The starting design is a 72-residue minibinder set against a guanylate kinase-like domain-containing protein.

Target sequence: MAGPYIFIFTGTSGSGRKTMAHRIGKELGIKHVSSYTTRPPRDSEPPDRDYHYIEQERFDRMNASGDFIETAVIHKHHYGIRTHELTDLLSEGKHVYMILNSDGASLIKKLYGEQVVRIFLYVEKRTVIERLEAKGLPAEVINSYMSIYTEEVVYRKQCEHVLENLDLNRTMMKIREAIQSHL

Starting design: HAFEFKNVKQFFQFIRDLYEEYGDDADKLLKGADKRAKEMNLSPESYQKAHVLLEWLIEERDDFFVDYFLSQ

Predicted structure:
Amino acid sequence: MAGPYIFIFTGTSGSGRKTMAHRIGKELGIKHVSSYTTRPPRDSEPPDRDYHYIEQERFDRMNASGDFIETAVIHKHHYGIRTHELTDLLSEGKHVYMILNSDGASLIKKLYGEQVVRIFLYVEKRTVIERLEAKGLPAEVINSYMSIYTEEVVYRKQCEHVLENLDLNRTMMKIREAIQSHL
Amino acid sequence: HAFEFKNVKQFFQFIRDLYEEYGDDADKLLKGADKRAKEMNLSPESYQKAHVLLEWLIEERDDFFVDYFLSQ
């Protein structure tokens, strides 16, 4: 019997990966492994869904103790995945999901191998440009975003499932099929 | 005589300064953008572009996306 699995939602920025991950996790009863962060909670964030919000001093102590599998710094805020939060759920035989960029996804795949299933969400390049132009964003901003997009989209070649997110219901159906093919 | 952003870095700096002062509170960010645009005598064209980007960042809510844009 294969499993438990770690489903990693990754993809291009702005692809809706967070929204889709939480929807399918709720639908299928798959537990979210939340990162720890030093970023303050946003007003719109549930306090315990997306992150464990901690102070920088505590983050530094946990990091020095080797508590994190993976850490990152994004815009002066620190993020980390706590090893025990992941391994405790896996030891209970529970499937989990995570939302990570390509660096985080690559690290977890390296550590856990065949238990990891990466689901790459994207929107095709021309469609992204059209959507951003329709919103009225300046060409300079669109060009800056597209350089990020170009770097990110390459990672899809390494992912087990690659799905274009154009329609909520169709994308949810394809994600469900992808996950259930492993369960 | 209205101020225009000279380059994309000034444009991103305007957005970044708003987030630094107001955090991720949509109402405070939008009102703060209006206030700062007036203080700077920002042209309507430059302000409209900044406002569109600000609304998009508020809507998107993808942590990696928002944080990446703010790090530019």

Every structure and outcome here comes from computation, with nothing measured experimentally.

The binder's first and third helices cover a largely hydrophobic target patch around Leu137, Val141 and Tyr145. The binder loop after helix 3 offers Asp62 and Asp63 to the target's basic Arg17, Lys18, Arg39 and Arg42, while helix 4 reaches target Ile74 and His75. Each trial alters the parent, meaning the best design so far, and is compared with it.

## Trial 1: V52Y/F65H

V52Y/F65H is computed to be unfavorable. In the parent, Val52 of helix 3 rests on target Lys135 and Leu137, and loop residue Phe65 on target Ser13 and Tyr145. The variant cannot be placed reliably, so its contacts offer no explanation.

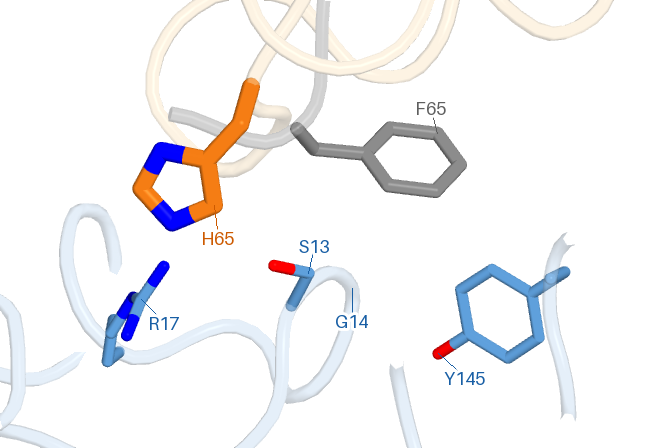
F65H overlaid on the parent's pose near target Ser13 and Tyr145, with the old side chain gray, the new one orange and target residues blue. Here and below, any dashes link polar atoms that lie close in one sampled model; the text counts only contacts that most of the models share.

## Trial 2: F65A/D67I

F65A/D67I comes out neutral, and the parent stays. Binder Ala65 only grazes target Ser13 and Tyr145. In helix 4, Ile67 keeps contact with target Ile74 and replaces a hydrogen bond to Tyr79 with packing. Either the ring at 65 is dispensable or the two changes offset each other.

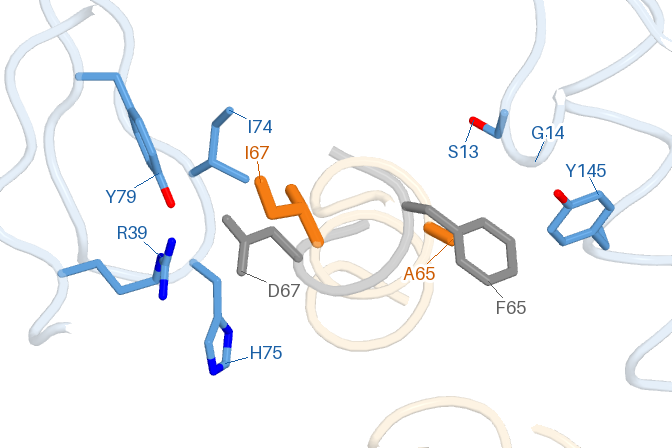
F65A/D67I with target Ser13, Ile74, Tyr79 and Tyr145.

## Trial 3: L53T/F64I

L53T/F64I is computed to be strongly favorable and becomes the parent. In helix 3, the smaller Thr53 keeps target Val141 but leaves Leu137. Loop position 64 moves from target Ile74 and Leu100 to Arg17 and Ile99. Binder Lys49 and Asp67 gain salt bridges to target Glu140 and Arg39, respectively, while binder Glu59 loses its bridge to Lys135. Less bulk may let the binder settle better, though neither change can be credited alone.

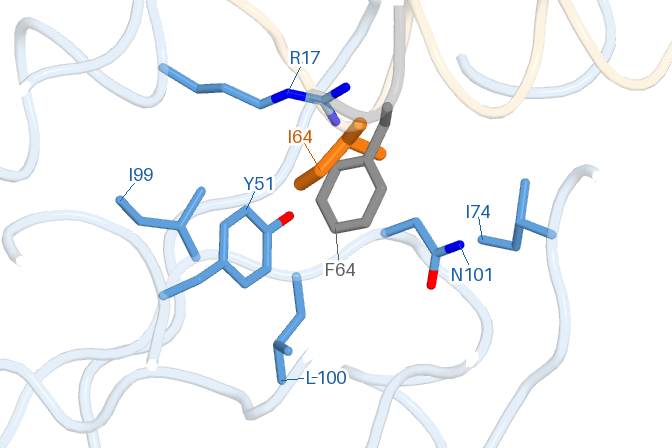
F64I among target Arg17, Ile74, Ile99 and Leu100.

## Trial 4: L70F

The computed effect of L70F is unfavorable. Like leucine, this helix 4 phenylalanine lies against target His75, and it adds a hydrogen bond through its backbone. However, binder Arg16 loses His75, and binder Asp24 loses its salt bridge to target Arg42. The larger ring may disturb its surroundings.

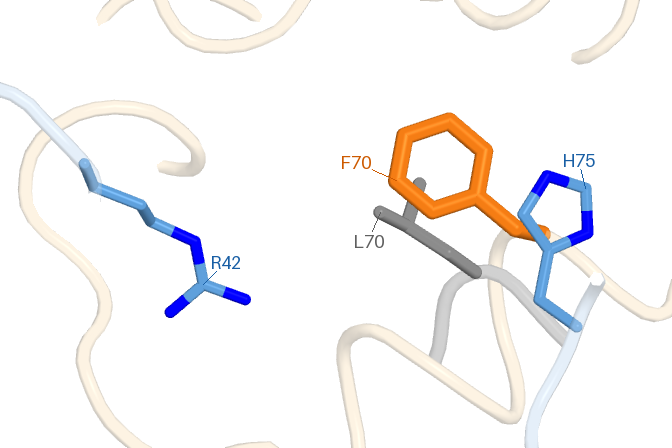
L70F beside target Arg42 and His75.

## Trial 5: D24E/D62S

D24E/D62S, in two binder loops, is computed to be neutral and is not kept. Glu24 retains the salt bridge to target Arg42 but not the one to Arg39. Position 62 exchanges a bridge to target Arg17 for a hydrogen bond to Ser13. Neither aspartate seems essential when its replacement keeps a polar contact.

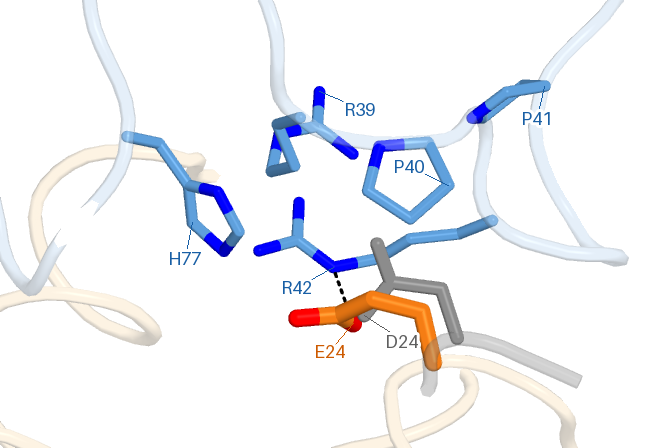
D24E near target Arg39 and Arg42.

## Trial 6: F11L

F11L is computed to be favorable and is carried forward. In helix 1, Phe11 lies against target Val141, whereas leucine only brushes it, and binder Val8 now reaches that residue. The smaller side chain may help the helix seat itself, although the contacts do not clearly explain the gain.

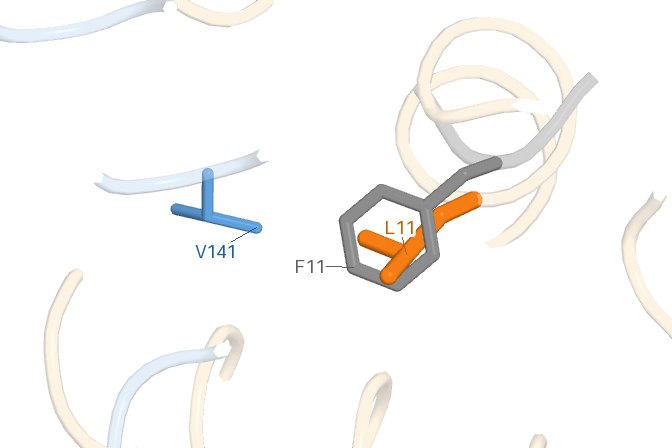
F11L next to target Val141.

## Trial 7: V52Y/F65D

With V52Y/F65D the computed effect is favorable, giving a new parent. Binder Tyr52 keeps target Gly136 but gives up Leu137. Position 65 trades packing on target Ser13, Tyr145 and Ile148 for a salt bridge to Arg42, and binder Arg16 gains a hydrogen bond to target His75.

An acid plausibly suits this basic neighborhood. V52Y also appears in the unfavorable trial 1, which points toward Asp65, but the parents differ, so the comparison does not isolate it.

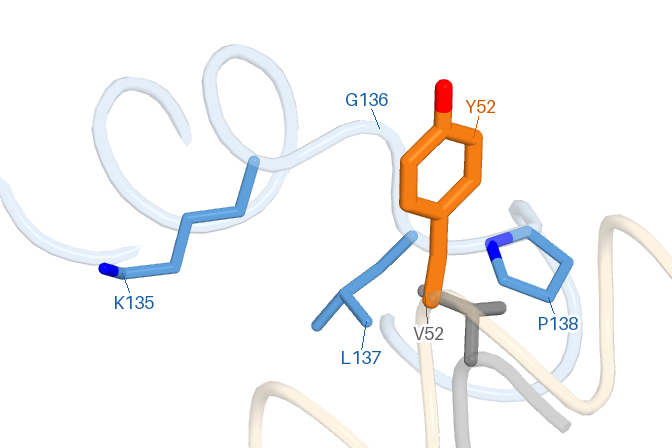
V52Y alongside target Lys135, Gly136, Leu137 and Pro138.

## Trial 8: V8M/D63I

V8M/D63I is computed to be strongly unfavorable. In helix 1, Met8 touches target Glu140 and Val141 just as valine does. The parent's Asp63 hydrogen-bonds to the backbone of target Gly16, Arg17 and Lys18, whereas Ile63 merely leans on Arg17, and the binder shifts. Backbone amides in such glycine-rich turns often cradle an anion, so losing the carboxylate is the likelier cause, though it is not tested alone.

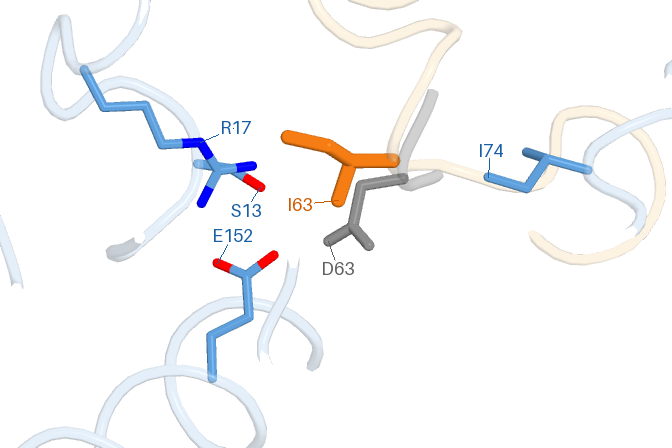
D63I near target Ser13 and Arg17, with the parent overlaid on the new pose.

## Trial 9: D67E/Y68R

In helix 4, D67E/Y68R has a strongly unfavorable computed effect. Glu67 keeps the charge but loses the salt bridge to target Arg42 and most contact with His75. Position 68 leaves target Ile74, keeps Ile148 and gains bridges to Glu151 and Glu152. Binder Arg16 also loses target His75. The new charge pairs apparently cannot make up for these losses.

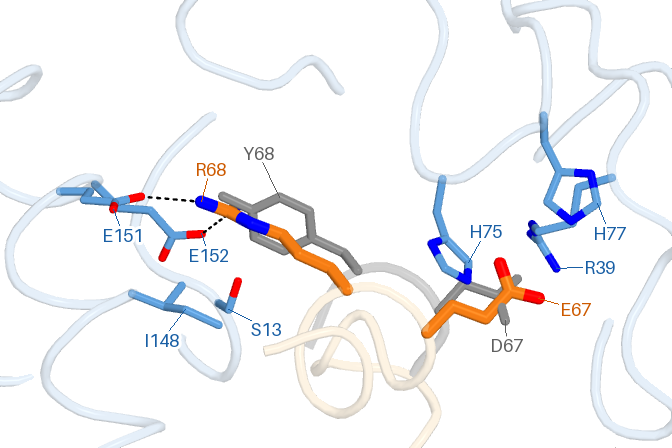
D67E/Y68R with target His75, Ile148, Glu151 and Glu152.

## Trial 10: K49W/D65W

K49W/D65W is computed to be highly unfavorable. It removes the side chains behind two salt bridges, from helix 3 Lys49 to target Glu140 and from loop Asp65 to target Arg42. Lost charge and added bulk could both matter, but the variant's placement is too uncertain to tell.

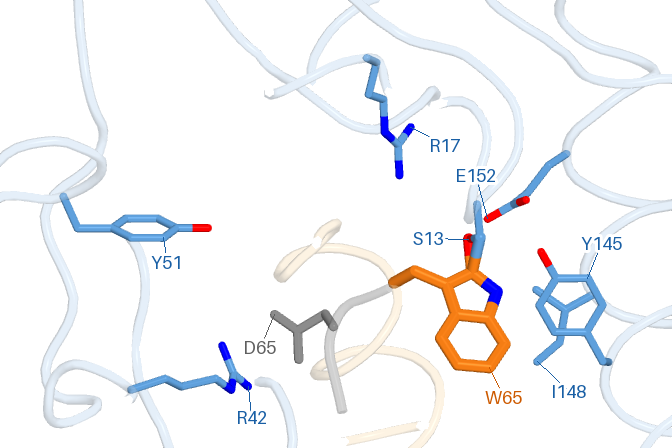
D65W with target Arg17, Arg42 and Tyr145.

## Trial 11: D24N/K49N

Computation rates D24N/K49N unfavorable. Binder Asn24 still touches target Arg42 but lacks the aspartate's hydrogen bonds to Asp43 and Ser44. Binder Asn49 keeps target Pro138 but, being short and uncharged, cannot form a salt bridge with Glu140. Either polar loss could account for the result.

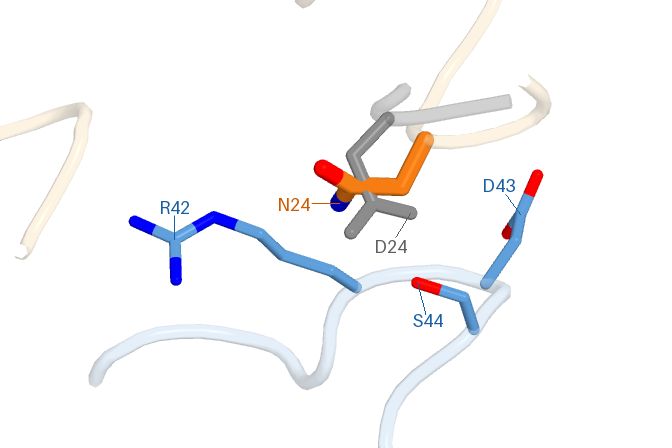
D24N beside target Arg42, Asp43 and Ser44.

## Trial 12: D63E

D63E makes little computed difference, so the parent stands. Like aspartate, this loop glutamate hydrogen-bonds to the backbone of target Gly16, Arg17 and Lys18, and it also reaches Thr19. Together with trial 8, this suggests that the carboxylate matters more than side-chain length.

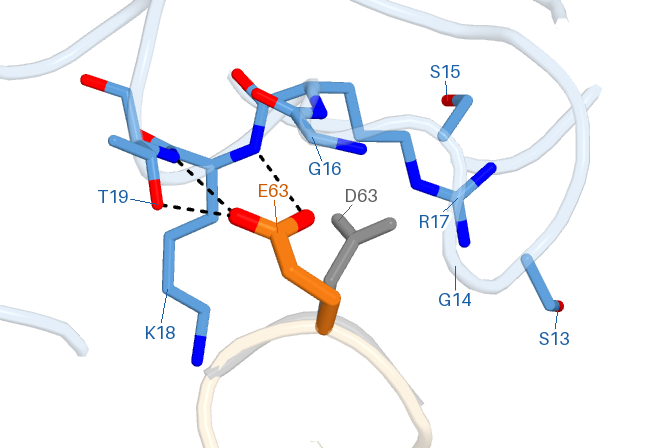
D63E along the target segment from Ser13 to Thr19.

## Trial 13: D67S/F69W

D67S/F69W is computed to be strongly unfavorable. In helix 4, Ser67 loses the salt bridge to target Arg42 and only skims His75. Binder Trp69 retains target Tyr145 and Ile148 but lacks phenylalanine's contacts with Val141 and Ser144. The missing charge, a poorly fitting ring or both may be responsible.

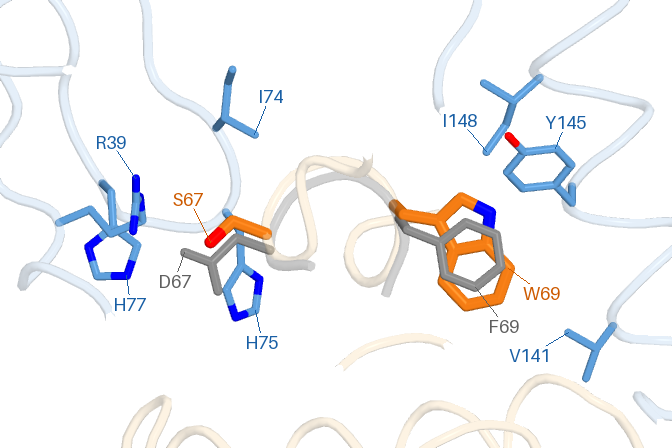
D67S/F69W with target His75, Val141, Tyr145 and Ile148.

## Trial 14: R61K

R61K is neutral by computation and is not adopted. Both long, basic side chains reach from the binder loop to target Ser44. Binder Asp65 loses its bridge to target Arg42 without evident cost, which cautions against attributing trial 7 to that bridge alone.

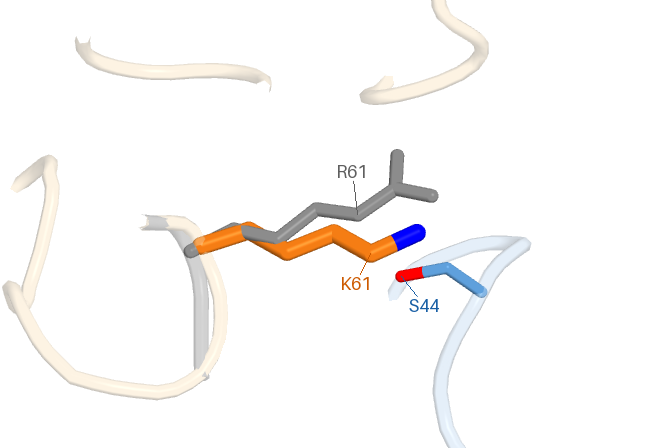
R61K next to target Ser44.

## Trial 15: D62Y/I64F

The loop pair D62Y/I64F is computed to be unfavorable. Position 62 swaps a salt bridge to target Arg49 for contact with Lys18 and a hydrogen bond to Asp50. Binder Phe64 keeps target Ser13 and Gly14 and adds Tyr145. Meanwhile, binder Asp63 shifts from target Gly14 and Arg17 toward Thr19, and binder Arg16 loses its hydrogen bond to target His75. Two rings may crowd the loop, consistent with trial 3.

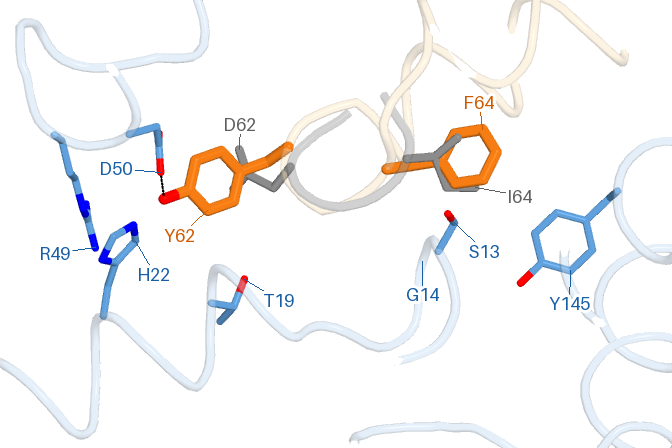
D62Y/I64F among target Ser13, Gly14, Arg49, Asp50 and Tyr145.

## The best design

The best design is the trial 7 variant, which carries F11L/V52Y/L53T/F64I/F65D. It is computed to be far more favorable than the start, with a confidently predicted interface.

Final design: HAFEFKNVKQLFQFIRDLYEEYGDDADKLLKGADKRAKEMNLSPESYQKAHYTLEWLIEERDDIDVDYFLSQ

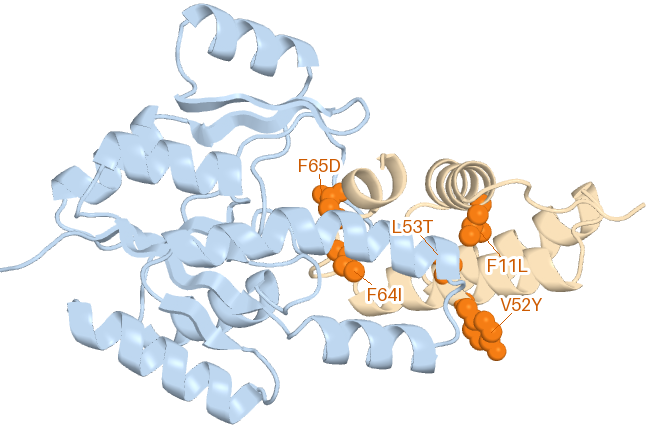
The whole final complex, with the target pale blue, the binder pale orange and side chains that differ from the start as orange spheres.

## What the target wants

The predictions favor an acid, either Asp or Glu, at binder position 63, facing the backbone of target Gly16 to Lys18. They also favor Asp65 and Asp67 near target Arg42, an acid at 24, and Lys49 opposite target Glu140. Those four preferences rest on paired changes, and the starting design tolerates isoleucine at 67 alongside Ala65.

Binder Phe12, Trp56 and Phe69 supply aromatic packing around target Leu137, Val141 and Tyr145, although the first two are never varied. Binder Tyr68 and Arg16 hold target Ile74 and His75. Elsewhere, moderate size is favored: leucine at 11, and threonine at 53 together with isoleucine at 64. Position 61 accepts arginine or lysine.

The predictions argue against a hydrophobic residue at 63, against removing the charges at 24 and 49 together, and against phenylalanine at 70. Pairs that introduce large rings at 49 and 65 or at 62 and 64 fare poorly, as do those that alter Asp67 along with Tyr68 or Phe69, even when new contacts appear.